The target is a thioesterase domain-containing protein from Actinomycetes.

Target sequence: MARHTYPCPLRWADMDAFGHVNNVVYLRYLEEARVDFIWRLAPGGGSDAFTGGVVVARHEISYLRPLVHRHAPVTIELWVSKIGAAYVTLDYEVKDEDAVYARASTTIVPYDLERGRPRRLTSEEEGFLAKYQENEPSGRDEQPEGAMAV

Starting binder: SDEEFIERLRKTGNPDFKELGEIYLELRSIVRQIKRIRATGKNDKAAREEIARLQKEYVAAMFRMLAVLDKNDDDEAAVDVFFELMGMLFAQ

Structure prediction before any mutation:
């Protein structure tokens, strides 16, 4: 099982007046990581949902530590936390070796652009996403001590 | 028609299918209300606030529908019902 890793360059223009990455800019960083995940790695690169787009239904972001401009990119880890019948939840950490700067979650809905409506994931899409899914059923059933003991 | 489909869901005796159909009718009503406001051509503060309120209600109702589907995500009939309802909603 894997998390997708995206090296995200920090741009001087991304800083606010106090010298920290502007909170709204994190959404663009997450989008860059998501686009890299879908376009570069997804099967066919052009499946109906992924070529025809996905609809972002919701973002949730927790800003844990200020991120200051530096030359080295920050790392964005992206994984799948839920594969539902009609939506997919992606989770993220924006981090380096020293800290987690933000955690986030995005709910996306596969879309059929020709018909203008949501659609099911294909088997290929489910198989791709499952490679990056953290054990959702295990996480739900596990207690902290039980998970550590295993 | 969508009314016939909703009545079939009610007659199944499945409370989740009934609930999916009821939430669909709520979503359809919200879409129709937004369309009526936009058809007036009014873009004053009252019209913008009412559309924003309706959009919040739409999103809340959609997440309620997704929650019902999550209880039934391994039930192919429930998933089929959901996507049929979405097809009807987006044809509005």
């Amino acid at each position: 099982m894997a998390r997708h890793t995206y090296p995200c360059p920090l741009r001087w223009a991304d800083m606010d007046a106090f010298g920290h990455v502007n909170n709204v800019v994190y959404l663009r960083y997450l989008e860059e990581a998501r686009v890299d995940f879908i376009w570069r790695l997804a099967p066919g690169g052009g499946s109906d949902a992924f070529t025809g787009g996905v609809v972002v239904a919701r973002h949730e972001i927790s800003y844990l530590r200020p991120l200051v401009h530096r030359h080295a990119p920050v790392t964005i880890e992206l994984w799948v936390s839920k594969i539902g019948a009609a939506y997919v939840t992606l989770d993220y950490e924006v981090k380096d070796e020293d800290a987690v700067y933000a955690r986030a979650s995005t709910t996306i809905v596969p879309y059929d652009l020709e018909r203008g409506r949501p659609r099911r994931l294909t088997s290929e899409e489910e198989g791709f996403l499952a490679k990056y899914q953290e054990n959702e059923p295990s996480g739900r059933d596990e207690q902290p001590e039980g998970a550590m003991a295993v | 028609s969508d009314e016939e489909f909703i009545e079939r869901l009610r007659k199944t005796g499945n409370p989740d299918f009934k609930e999916l159909g009821e939430i669909y009718l709520e979503l359809r009503s919200i879409v129709r209300q937004i369309k009526r406001i936009r058809a007036t051509g009014k873009n004053d503060k009252a019209a913008r606030e009412e559309i924003a309120r309706l959009q919040k209600e739409y999103v809340a109702a959609m997440f309620r529908m997704l929650a019902v589907l999550d209880k039934n995500d391994d039930d192919e009939a429930a998933v089929d019902v959901f996507f049929e309802l979405m097809g009807m909603l987006f044809a509005q």

All structures and outcomes here come from computational prediction, with nothing measured in an experiment.

## Variant 1: F63W and V79W

The binder's F63, on helix 3, packs against target R58, while V79, on helix 4, meets target A85 and R120. What happens if both become tryptophan?

Result: Predicted affinity falls, and the starting design remains the baseline. No reliable pose emerges. The larger rings may crowd the interface, but their effects cannot be separated.

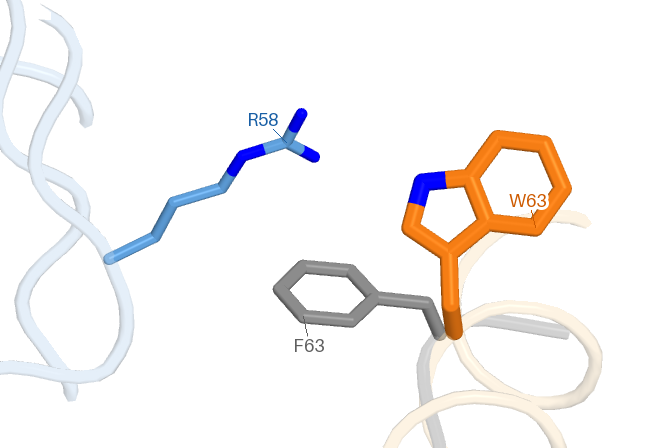
F63W overlaid on the earlier pose near target R58, with the old side chain gray, the new one orange and the target blue. Each close-up shows one of several predicted models, with close polar atoms joined by dashes; a bond that most other predictions lack is treated as absent in the text.

## Variant 2: L69Q and D80N

On the binder, helix 3's L69 grazes target A86, and helix 4's D80 forms a salt bridge with target R120. How do two neutral amides fare?

Result: The variant ranks better and becomes the baseline. Q69 packs against A86, and N80 hydrogen-bonds to R120. The pose shifts, bringing binder D73 against target G84 and A85, and binder F83 against target V109. This broader fit may explain the gain, though neither replacement can be credited alone.

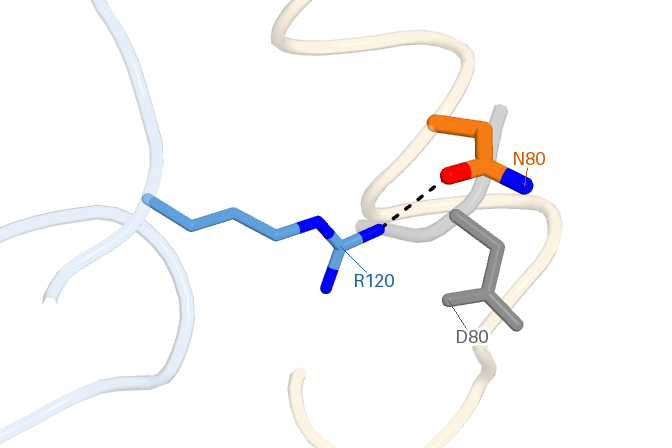
D80N beside target R120.

## Variant 3: S29D

S29, on binder helix 2, has no persistent target contact. Does a negative charge here matter?

Result: The replacement is predicted to be neutral and is not kept. Although the pose shifts, D29 also finds no partner, probably because it lies away from the interface.

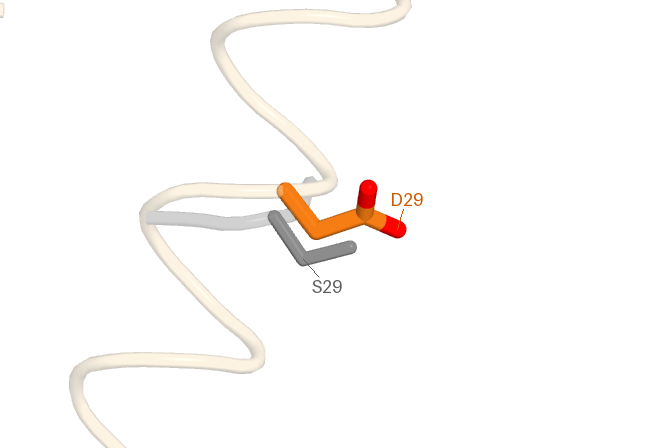
S29D, with no target residue near enough to draw.

## Variant 4: M62E

M62, on binder helix 3, rests against target A57. Can glutamate take its place?

Result: Predicted affinity falls sharply, so M62 stays. The binder can no longer be placed with confidence. A likely reason is that burying a carboxylate against alanine strips away its water without supplying a compensating charge.

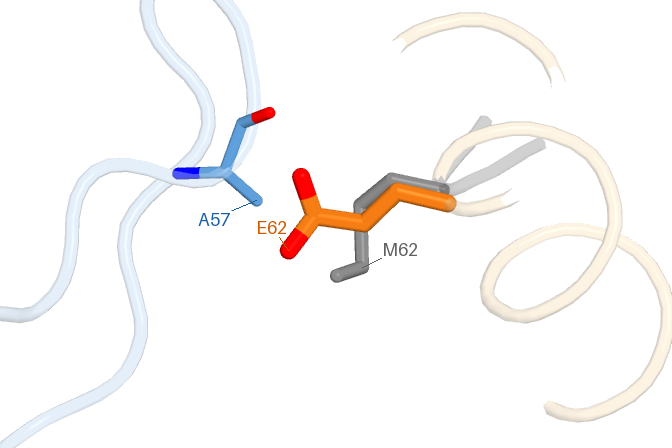
M62E beside target A57.

## Variant 5: D70I and E84Y

D70, on binder helix 3, forms a salt bridge with target K82 and contacts target Y87. E84, on helix 4, pairs with target R117. What follows when both acids give way to uncharged residues?

Result: The variant ranks far worse and is dropped. Its pose is uncertain. Neither new side chain can form a salt bridge, which plausibly explains the loss, but the share of each is unknown.

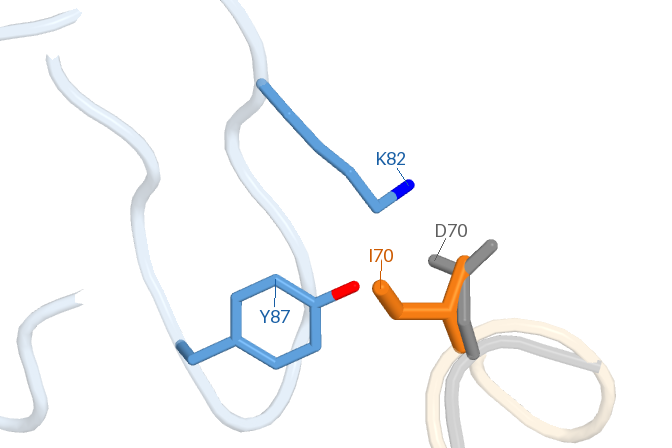
D70I overlaid on the earlier pose, with target K82 and Y87.

## Variant 6: Q55E

Q55, on binder helix 3, only brushes A147 near the target's C-terminus. What does its charged counterpart do?

Result: Predicted affinity is about the same, and the baseline stands. E55 makes no lasting contact, suggesting that the original touch contributes little.

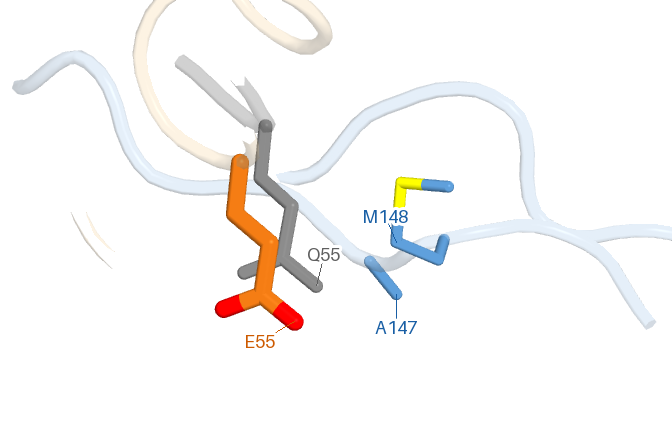
Q55E with target A147 and M148.

## Variant 7: Q69I

The binder's Q69 packs against A86 in a target loop. How does a branched hydrophobic side chain compare?

Result: The variant ranks about level, so Q69 stays. I69 only skims A86, and contacts disappear between binder L66 and target Y87, and between binder D73 and target G84 and A85. The contacts do not explain why these losses cost so little.

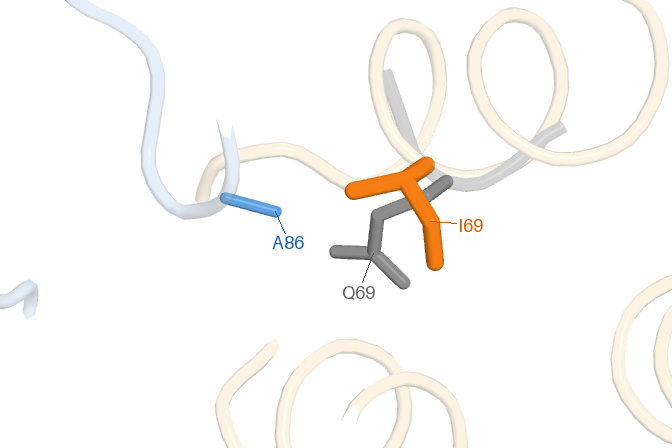
Q69I near target A86, with the old binder overlaid on the new pose.

## Variant 8: K56R and M86W

K56, on binder helix 3, has no regular partner, whereas M86, on helix 4, lies against target P118. What comes of enlarging both?

Result: The pair is predicted to weaken binding greatly and is discarded. No dependable pose is found. A rigid indole may not fit where flexible methionine does, although this variant does not isolate that replacement.

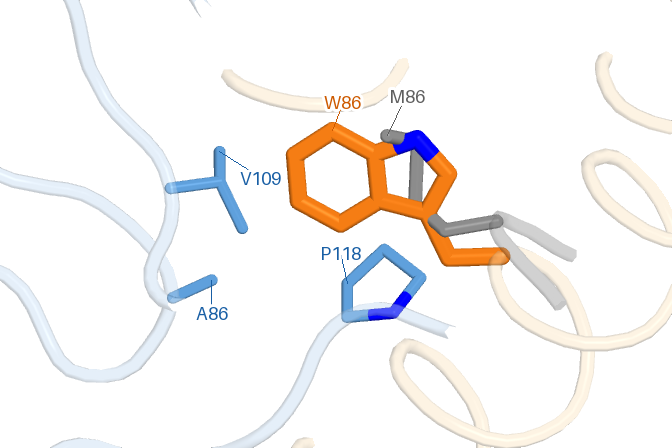
M86W with target A86, V109 and P118.

## Variant 9: Q55W and F82V

Binder Q55 lightly touches target A147, and F82, on binder helix 4, covers target A86. What if the first grows and the second shrinks?

Result: The combination is predicted to be strongly deleterious, leaving the baseline unchanged. The binding arrangement is unresolved. Valine may be too short to cover A86, tryptophan may intrude at position 55, or both.

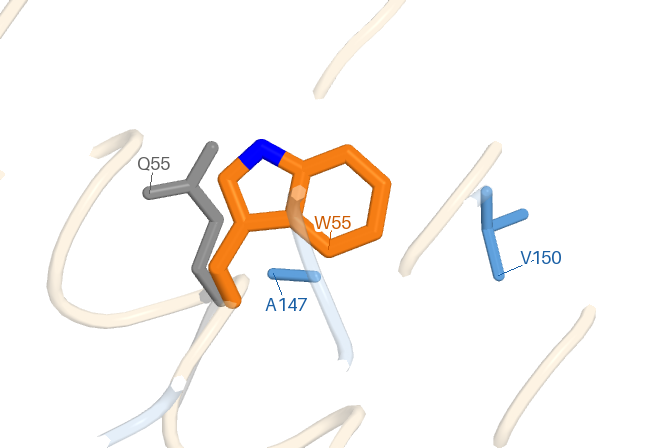
Q55W overlaid on the earlier pose, with target A147 and V150.

## Variant 10: F90G

Near the end of binder helix 4, F90 packs against target V55, Y111 and P118. What does removing its side chain do?

Result: The variant ranks worse, and F90 is retained. There is no trustworthy pose to inspect. Glycine probably leaves this hydrophobic patch uncovered and may also loosen the helix.

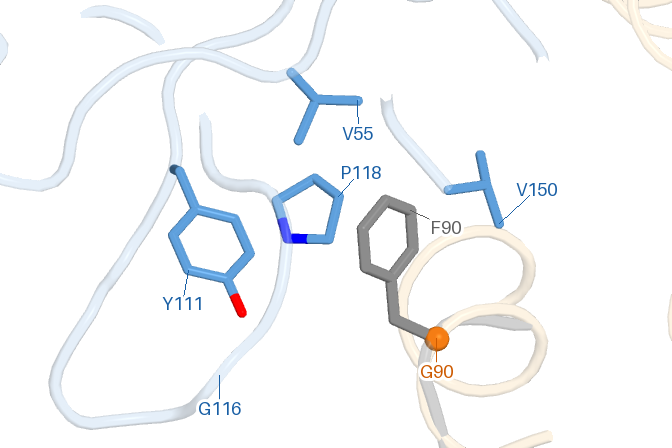
F90G overlaid on the earlier pose, with target V55, Y111, G116, P118 and V150.

## Variant 11: V79L

The binder's V79 sits against target A85 and R120. What difference does leucine, one carbon larger, make?

Result: Predicted affinity rises sharply, and V79L joins the baseline. L79 packs against R120 alone, and the pose shifts. On binder helix 3, Y58 gains a hydrogen bond to the backbone of target A57, V59 meets target E60, and M62 meets target R58. Binder Q69 leaves target A86, while binder D73 loses its contact with target G84 and its hydrogen bond to target A85. The benefit may come from seating helix 3 more fully along the target strand.

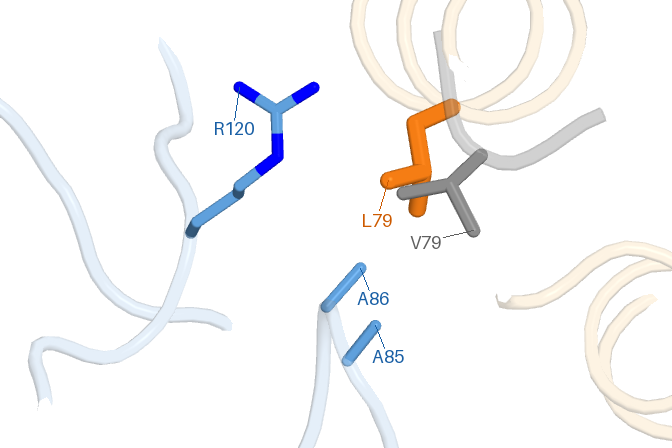
V79L with target A85, A86 and R120.

## Variant 12: F83D

F83, on binder helix 4, nestles among target A86, P118, R119 and R120. How does aspartate fare beside these arginines?

Result: It is predicted to impair binding severely and is not adopted. No pose is convincing. Despite their positive charge, the arginines probably help form a packing surface for the ring, which a small acid cannot cover.

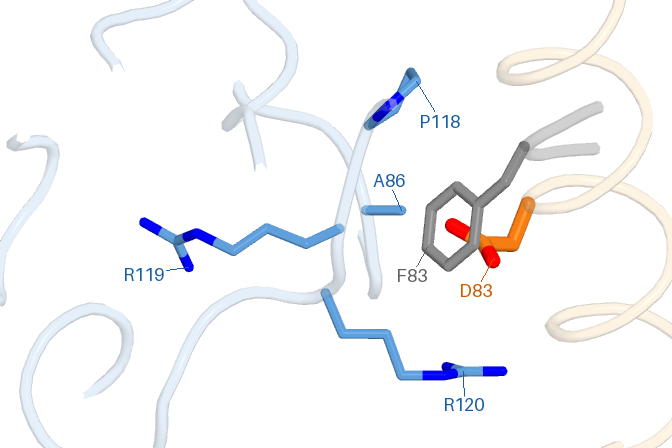
F83D with target A86, P118, R119 and R120.

## Variant 13: V59N

V59, on binder helix 3, now lies against target E60. What happens with a small polar side chain here?

Result: The replacement is predicted to strengthen binding and enters the baseline. N59 hydrogen-bonds to the backbone of target H59. Its amide appears to satisfy an exposed backbone group on the strand, something valine's side chain cannot do.

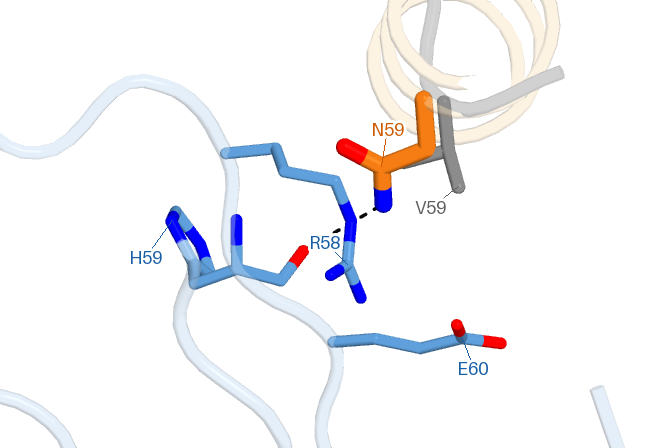
V59N with target R58, H59 and E60.

## Variant 14: K56R

Binder K56 still lacks a stable target contact. What does arginine do on its own?

Result: Predicted affinity holds steady, and K56 stays. R56 likewise has no consistent partner. This points toward M86W as the problem in variant 8, although the baseline has since changed.

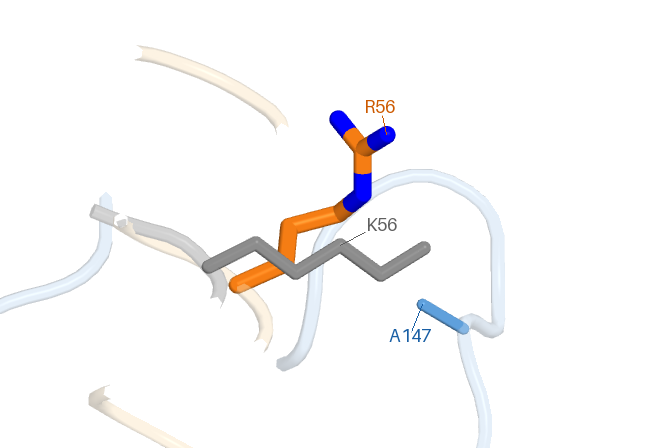
K56R near target A147.

## Variant 15: N59Y

Binder N59 hydrogen-bonds to the backbone of target H59. How does tyrosine, another hydrogen-bonding residue, compare?

Result: The variant ranks worse, so N59 remains. Y59 packs against target R58 and makes a backbone hydrogen bond with it. Binder Y58 loses its contacts with target A57 and R58, and binder F90 leaves A57. Meanwhile, binder Q69 and D73 regain interactions with target A86 and A85, respectively. The bulky ring seems to disturb the fit along the strand.

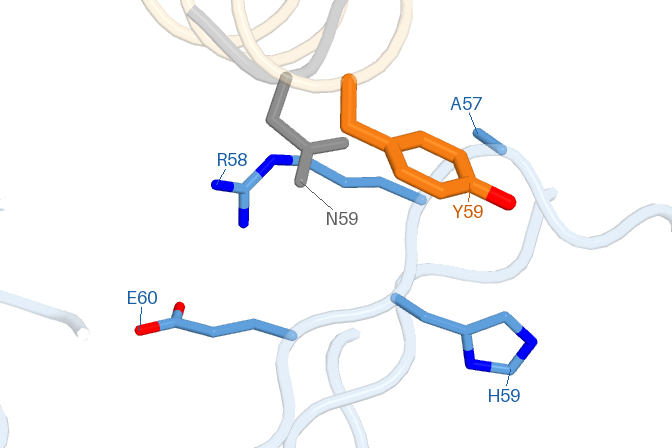
N59Y with target A57, R58, H59 and E60.

## Variant 16: D73A

D73, in the loop between binder helices 3 and 4, touches target A85. Does trimming it to alanine matter?

Result: The change is predicted to be neutral and is not carried forward. A73 scarcely reaches A85, suggesting that this contact is dispensable.

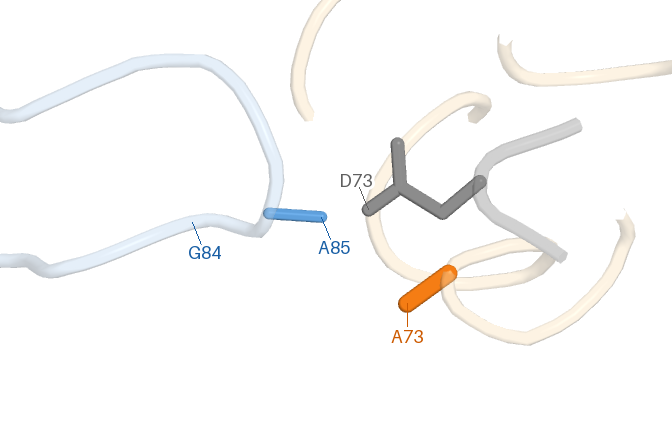
D73A with target G84 and A85.

## Variant 17: E76Y and F82Y

On binder helix 4, E76 forms a salt bridge with target R120, and F82 rests on target A86. What do two tyrosines bring?

Result: Predicted affinity falls, and neither is kept. Y76 has no steady partner, while Y82 stays on A86 and adds a hydrogen bond to its backbone. Binder I34 and Y58 reach target M148, and binder D73 leaves target A85. Losing the salt bridge may outweigh the additions, but neither replacement is tested alone.

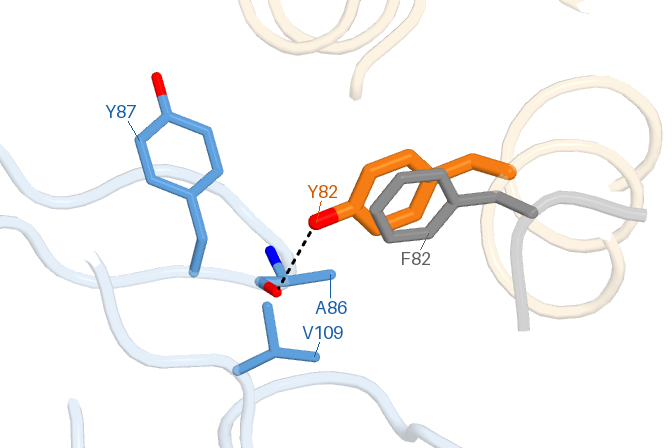
F82Y with target A86, Y87 and V109.

## Variant 18: F63G

The ring of binder F63 lies against target R58. What happens without it?

Result: The variant ranks about the same, and the baseline is unchanged. G63 hardly touches target R58, and binder Y58 also loses contact with that arginine. Binder N59 now packs against it, while binder D73 hydrogen-bonds to the backbone of target A85. These gains may compensate, or the ring may simply contribute little.

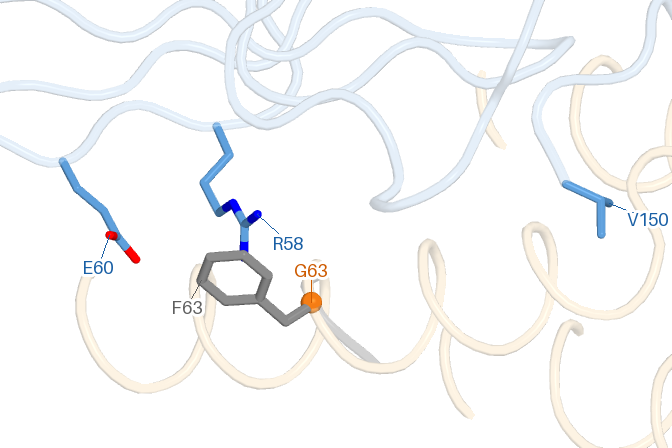
F63G with target R58, E60 and V150.

## What does this target want from a binder?

The best design is variant 13, which carries V59N, L69Q, V79L and D80N. It ranks far better than the start and has a confidently predicted interface.

Final binder: SDEEFIERLRKTGNPDFKELGEIYLELRSIVRQIKRIRATGKNDKAAREEIARLQKEYNAAMFRMLAVQDKNDDDEAALNVFFELMGMLFAQ

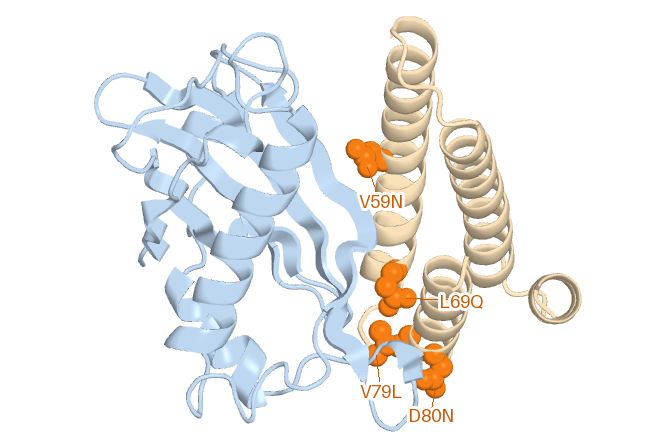
The final complex, with the target pale blue, the binder pale orange and side chains that differ from the start as orange spheres.

Along the target strand containing A57 to H59, the predictions favor backbone hydrogen bonds beside nonpolar packing. Binder Y58 and N59 supply the bonds, with asparagine preferred to valine or tyrosine at 59. Binder M62 covers target A57 and R58, and an acid there is best avoided. Binder L66 extends the packing to target Y87 and T107.

On binder helix 4, they favor leucine at 79 and phenylalanine at 83 and 90, together covering the target surface around P118 and R120. Keeping binder F82 and M86 also looks prudent, though that evidence comes from paired replacements.

Binder acids D70, E76 and E84 pair with target K82, R120 and R117, respectively, and the double replacements that remove them rank worse. Acid is nevertheless a poor substitute for the ring at 83. Both the identity and the location of a side chain matter: every variant adding tryptophan ranks worse, always with two replacements present, while the single replacements tried at binder positions 29, 55, 56, 63, 69 and 73 leave predicted affinity about unchanged.